Side-chain changes in a minibinder against a Sel1 repeat family protein

The target was a Sel1 repeat family protein from Gammaproteobacteria.

Target sequence: MKITHTLSALALGSLLTMAMPASADYATGIAAYEAGDYQQALLAFEVDANNGHARAQERLGNMYRTGQGTRPDPVVAIKWLTLAYTNGLRSTLPTLETLRESITEAQLVEGEQMALSWLEDANRIVFADDDTDALYDAQGF

Starting binder sequence: MTKEEKKKERRRKFKRLLLKLLREFYKKNPDFPANGKGGKGPFIIVIKSDDSDDDPEEIYKKIEKILKKAN

Computed backbone of the complex, before any changes:
């Protein structure tokens, strides 16, 4: 299935295939990545990362860390690698430790805040007030 | 600083503590399954801002209970 527009020598003009399904998934991203189509890989991993897919989050974080398909952005890398390990993907921890040594504390804080904002927007962390005491109590807090 | 600005700052610091404690949990529990594509999916953690005054070890126990209950 080599239908993709992976060849850079395409020079075919229109490169966006008509609407890939929203279910373009981790396997599609891996195939694009292995073909060297990093922009397509980035887009595919972004879809699954925003759906909470931990391995896609790890891939996306590593691509931002190294500048594959994008300009290097260590803050965004911290965001996605942090999200991946909050889902239990421990393989990201050595990468995070190395990255933390190469950035400023302000960059680390910003990236972690972006990860926390993502979790709150996705309702994965909820700060309870009196209105949400029932949810809090159900968790055993 | 206003009362509300101090509350926001405490909440920010507490959120970063939560990330540190989640990292600690996954280090201490190497066999705990990940919330990957084949896992159970993301957890909902409901936390009151007053929890930010708890001992970090007590907060860790609460996180541990939530995560293990979801499995």

All structures and binding outcomes described here were predicted by computation, and none was measured in an experiment.

1. The first trial, N29D/S49M, reduced predicted binding relative to the starting design, which remained the parent sequence. Binder loop residue N29 had made a backbone hydrogen bond to target R90, while binder S49 only grazed target A128. The variant could not be placed reliably on the target, so its contacts offered no explanation.

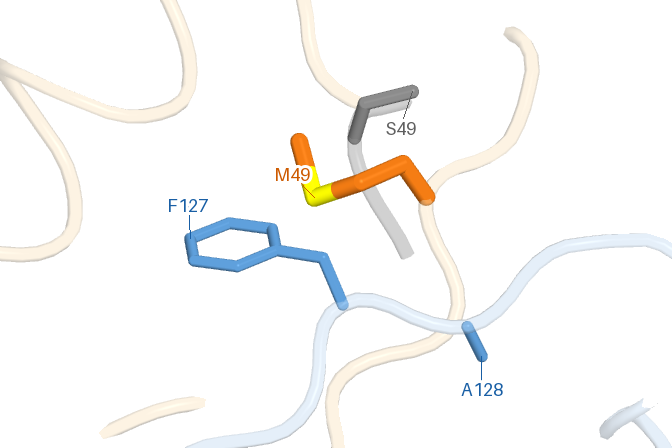
S49M near target F127 and A128, with the old side chain gray, the new one orange and target residues blue. These views use one predicted model apiece and draw its polar contacts as dashes; some don't hold up in repeat predictions, and the text doesn't count them.

2. With L19V/K37Q, predicted affinity fell sharply. L19, on the binder's first helix, had nestled against target T82, E112 and L116, and binder K37 had touched target H53. No dependable complex emerged. Valine is shorter than leucine and less suited to helices, so it may have left that patch underfilled.

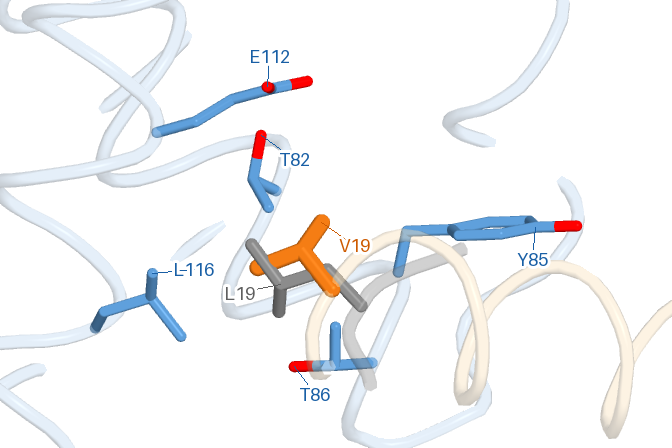
L19V beside target T82, Y85, E112 and L116.

3. R16F/I47K ranked far lower than the parent sequence, with no credible binding geometry. Phenylalanine could not replace the salt bridges from binder R16 to target E105 and E112. Binder I47 had paired its backbone with target V126 and A128, and lysine may have supported that strand less well.

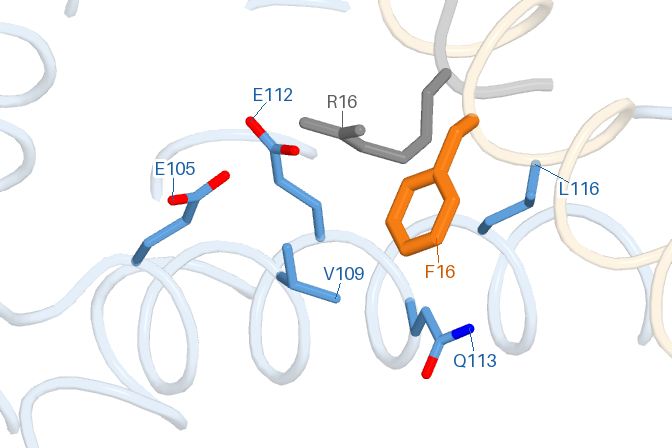
R16F facing target E105, V109 and E112.

4. K15R/N29D was predicted to be strongly deleterious and gave no trustworthy placement. Binder K15 had lain along target L116 and F127 while forming a salt bridge with target E120. Arginine kept the charge, but its broader tip may have fitted poorly. The accompanying N29D prevented a clean attribution.

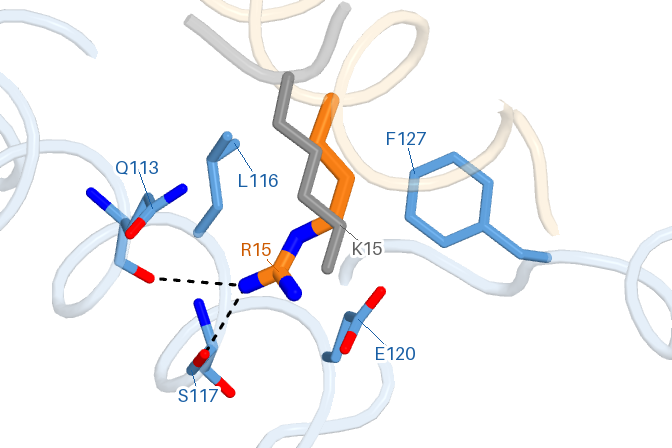
K15R among target L116, E120 and F127.

5. F43W/I44K improved predicted binding, and the variant became the parent sequence. Both binder loop residues had previously just skimmed the target. W43 now packed against target L119, R124 and I125 and hydrogen-bonded to the backbone of target T86, while binder K44 rested on target R124 and V126. Tryptophan's larger ring and NH donor plausibly suited this partly hydrophobic site, although the binder also shifted and neither change was tested alone.

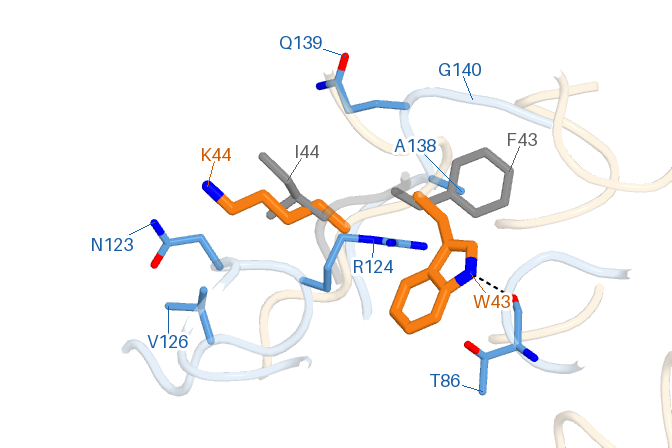
F43W/I44K with target T86, N123, R124 and V126.

6. L18A/I66A was predicted to be roughly neutral and was not kept. Binder position 18 traded target I125 for F127, and position 66, on the second helix, let go of target L135, Y136 and D137. The binder moved and its R23 gained a salt bridge to target E112, perhaps offsetting the lost hydrophobic packing.

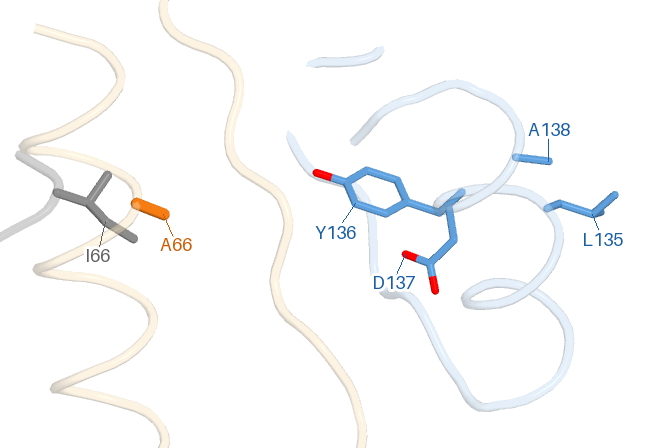
I66A next to target L135, Y136 and D137.

7. R11I/I45T underperformed badly in silico, leaving the binder's position uncertain. Binder R11 had leaned on target F127. Binder I45 had paired its backbone with target R124 and V126 and packed against target L135. Threonine preserved the branched shape but added a hydroxyl, which may have been unwelcome there.

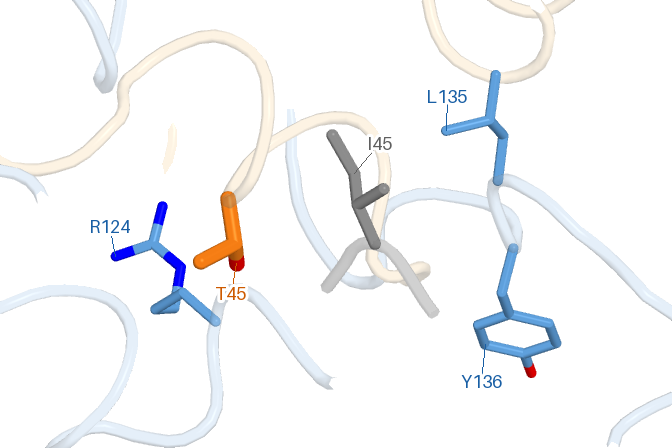
I45T near target R124, L135 and Y136.

8. Predicted binding was greatly reduced by K27L/I47R, and no reliable complex was found. Leucine removed the charge that had linked binder K27 to target E97. Arginine put a charge where binder I47 had packed against target F127. Together with the third trial, this suggested a preference for a nonpolar residue at 47, though each test included another change.

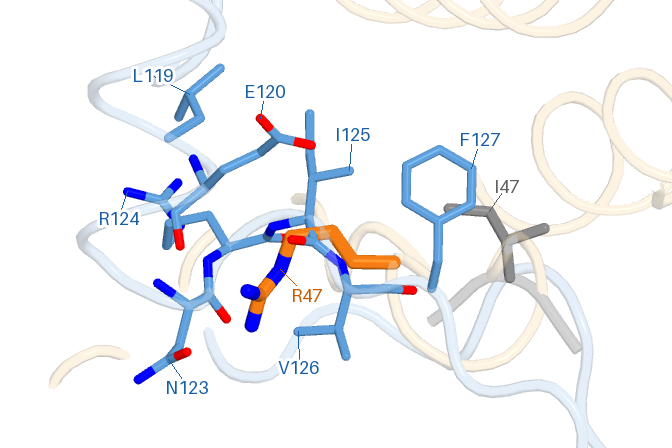
I47R alongside target I125, V126 and F127.

9. F32L/P33Y ranked lower than the parent sequence. In the binder's loop, Y33 reached target G88, L89 and R90, where proline had made no lasting contact. However, binder position 32 lost its backbone hydrogen bond to target R90, and binder N35 lost its backbone pairing with target N87. The added packing apparently did not repay the disturbance to the loop.

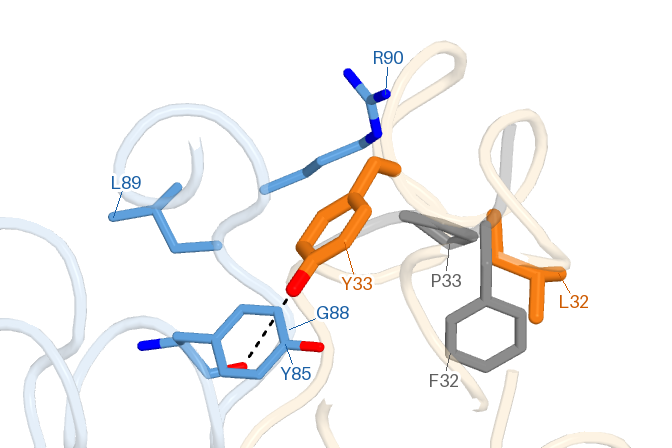
F32L/P33Y by target G88, L89 and R90.

10. Predicted affinity fell with Y26W/W43F. At binder position 26, tryptophan kept target Y85 and G88 but stopped packing against T86 and R90, and its hydrogen bond went to the backbone of Y85 instead of T86. Binder F43 touched target T86 but had no ring donor to bond with it, and lost the packing against target L119, R124 and I125. Either aromatic swap could have been responsible.

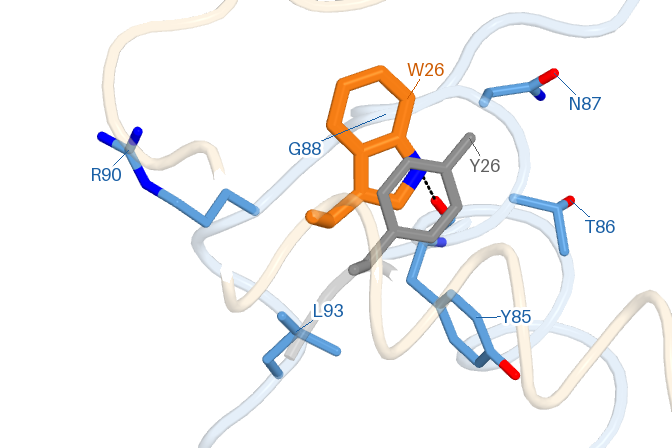
Y26W against target Y85, T86, G88 and R90.

11. K44M/K62L was strongly deleterious in the prediction. Binder K44 had contacted target R124 and V126, and binder K62 had contacted target L135. Both replacements offered nonpolar surface for such packing, yet the variant found no convincing placement. The earlier contacts did not explain this result.

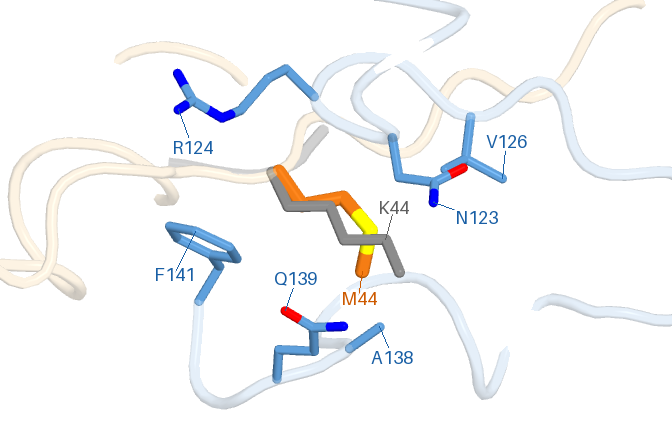
K44M close to target N123, R124 and V126.

12. L19H/I45L ranked far lower, without a well-defined complex. Histidine brought a polar ring to where binder L19 had met target T82, E112 and L116. Leucine at binder position 45 stayed hydrophobic but gave up the beta-branching that favors strands. Given L19V and I45T, both positions may have depended on shape as well as hydrophobicity.

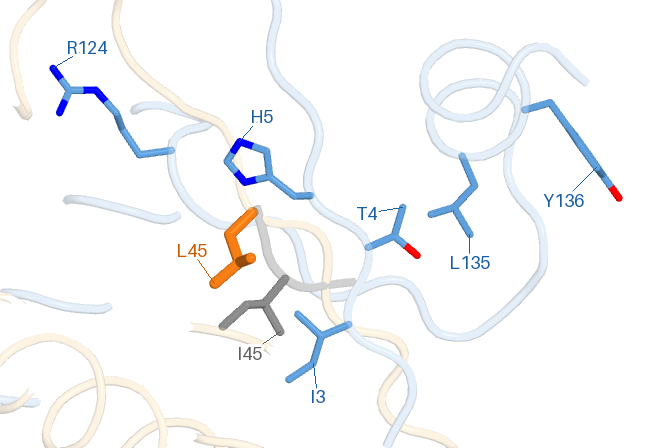
I45L amid target I3, R124 and L135.

13. With V46R/A70M, predicted affinity dropped steeply and the binding geometry was unresolved. Binder V46 had only brushed the target around V126, A128 and L135, and binder A70 had no persistent partner. Lost contacts therefore explained little, although a long, charged arginine might have unsettled the binder's strand.

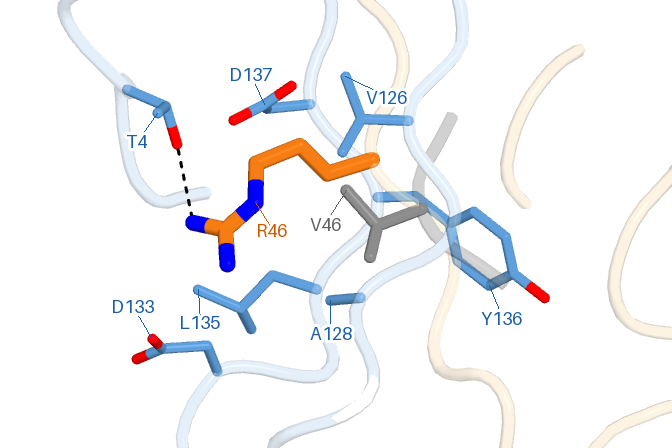
V46R near target V126, A128, D133 and L135.

14. K27F/G38H underperformed the parent sequence by a wide margin in silico and could not be positioned with confidence. As in the eighth trial, binder position 27 lost the charge that paired with target E97. Binder G38 had scarcely met target N51, but glycine permits backbone turns that histidine may have resisted.

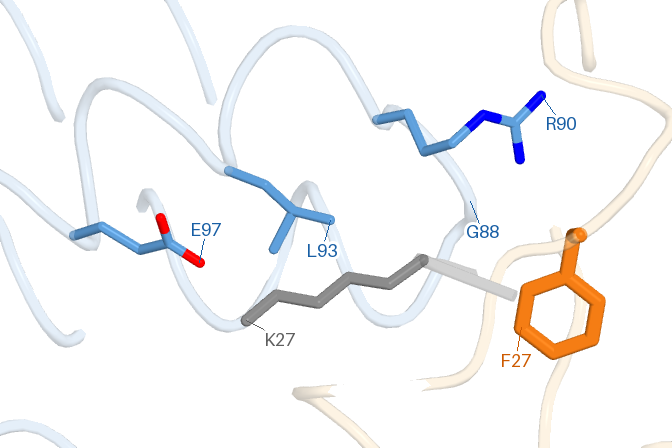
K27F facing target R90, L93 and E97.

15. L18F/I63A greatly reduced predicted binding and yielded no dependable arrangement. Binder L18 had sat against target I125, where a phenyl ring may have been too bulky, whereas alanine had been tolerated in the sixth trial. Binder I63 had no regular target contact, so any effect of shortening it probably came through the binder's own fold.

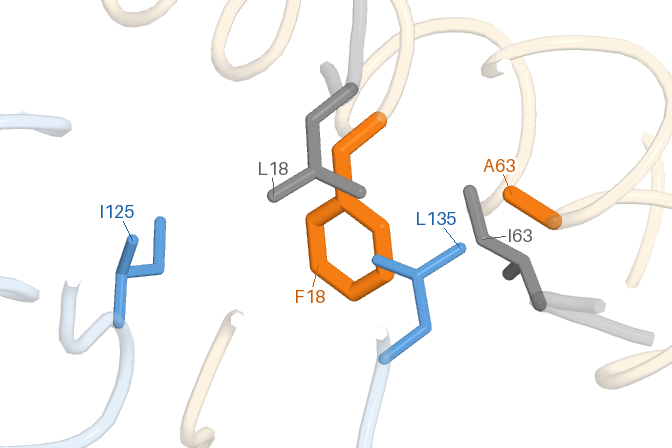
L18F/I63A with target I125 and L135.

16. Predicted affinity rose sharply with R23M/S49E, and this variant became the parent sequence. Binder R23 had packed against target Y85 and L93 but lay near the similarly charged target R100. Methionine kept the Y85 contact and presumably relieved that repulsion. Binder E49 packed against target M1 and F127, where serine had hardly reached target A128. As the binder shifted, its R11 and F14 also met target M1 and its R16 met target V109, though its L22 left target T86. The shares of the two changes could not be separated.

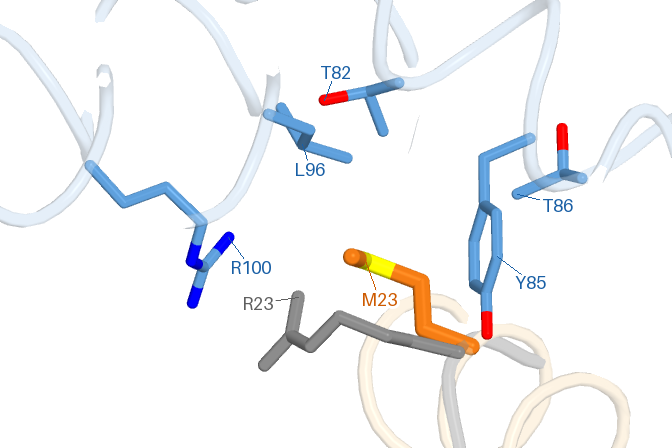
R23M beside target Y85, L96 and R100.

17. Y26W/A34T ranked lower than the new parent sequence. Binder W26 kept the hydrogen bond to the backbone of target T86 and added packing against target N87 and R90, while binder T34 touched target G88 as alanine had. However, binder N35 lost its hydrogen bonds to target N87, and binder R16 left target V109. The extra bulk may have displaced the loop.

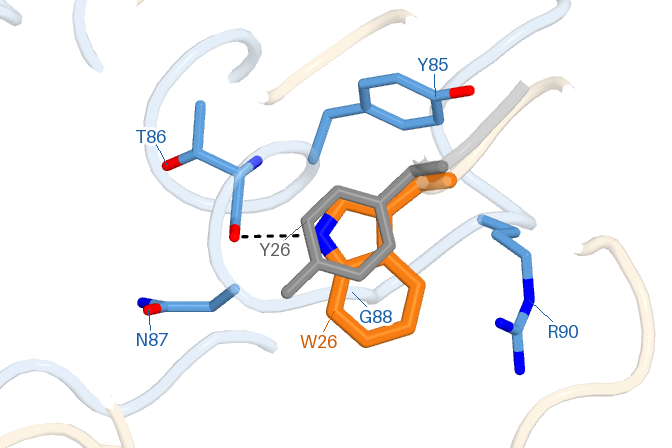
Y26W along target Y85, T86, N87, G88 and R90.

18. Y26W/K37D left predicted binding essentially unchanged, so the parent sequence stayed. Binder W26 made the same contacts as in the previous trial, this time without loss of the bonds from binder N35. Binder D37 formed a salt bridge with target R55, where lysine had lacked a stable partner. The changes may have offset each other, or both may have mattered little.

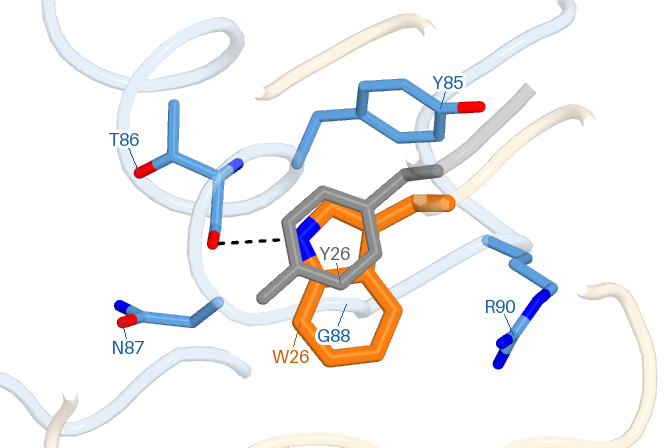
Y26W next to target T86, N87 and R90.

19. Y26W/F32Q was predicted to be deleterious. Binder Q32 retained the backbone hydrogen bond to target R90, but binder W26 lacked tyrosine's bond to target T86. The binder shifted, separating its A34 from target G88 and breaking the backbone pairing of its N35 with target N87. A loosened loop was again a plausible cause.

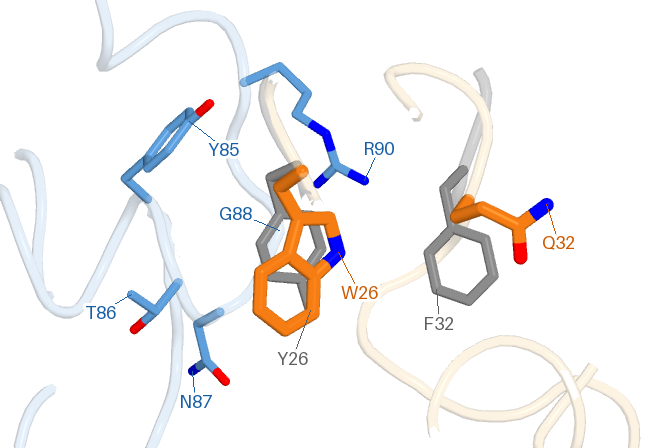
Y26W/F32Q with target Y85, T86, N87 and R90.

The best design came from trial 16. It carried F43W/I44K and R23M/S49E, ranked far higher than the start and had a confidently predicted interface.

Final binder sequence: MTKEEKKKERRRKFKRLLLKLLMEFYKKNPDFPANGKGGKGPWKIVIKEDDSDDDPEEIYKKIEKILKKAN

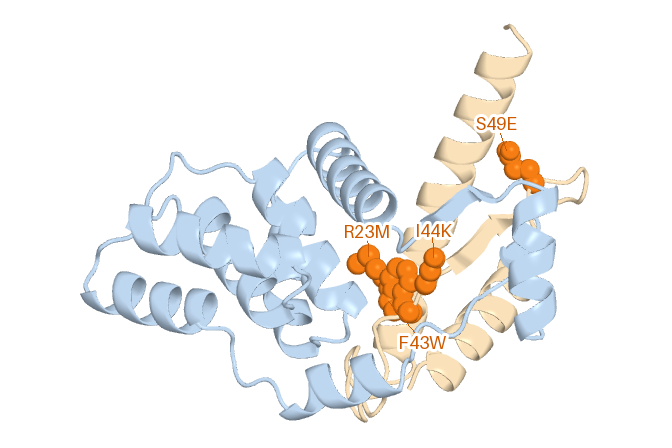
The final complex, with the target pale blue, the binder pale orange and side chains that differ from the start as orange spheres.

The predictions favored a binder that engaged this target through a helix, a loop and a strand, although paired changes made each residue's role an inference. On the helix, they favored leucine at 19 against target T82 and L116, uncharged methionine at 23 against target Y85, and lysines at 15 and 27 opposite target E120 and E97. Tyrosine sufficed at binder position 26, where no tryptophan variant ranked higher.

In the binder's loop, they favored tryptophan at 43, for packing and a hydrogen bond to target T86, with lysine beside it. They also favored keeping binder N35 paired with target N87. In the strand, they favored nonpolar, beta-branched residues at 45 to 47, whose backbones paired with target R124, V126 and A128 on one side and T4 on the other. Binder E49 followed, against target M1 and F127.

The changes to avoid, as modelled, were charged or polar residues at binder positions 45 to 47, a shorter or polar residue at 19, loss of the positive charge at 27, and added packing that came at the cost of the loop's backbone hydrogen bonds.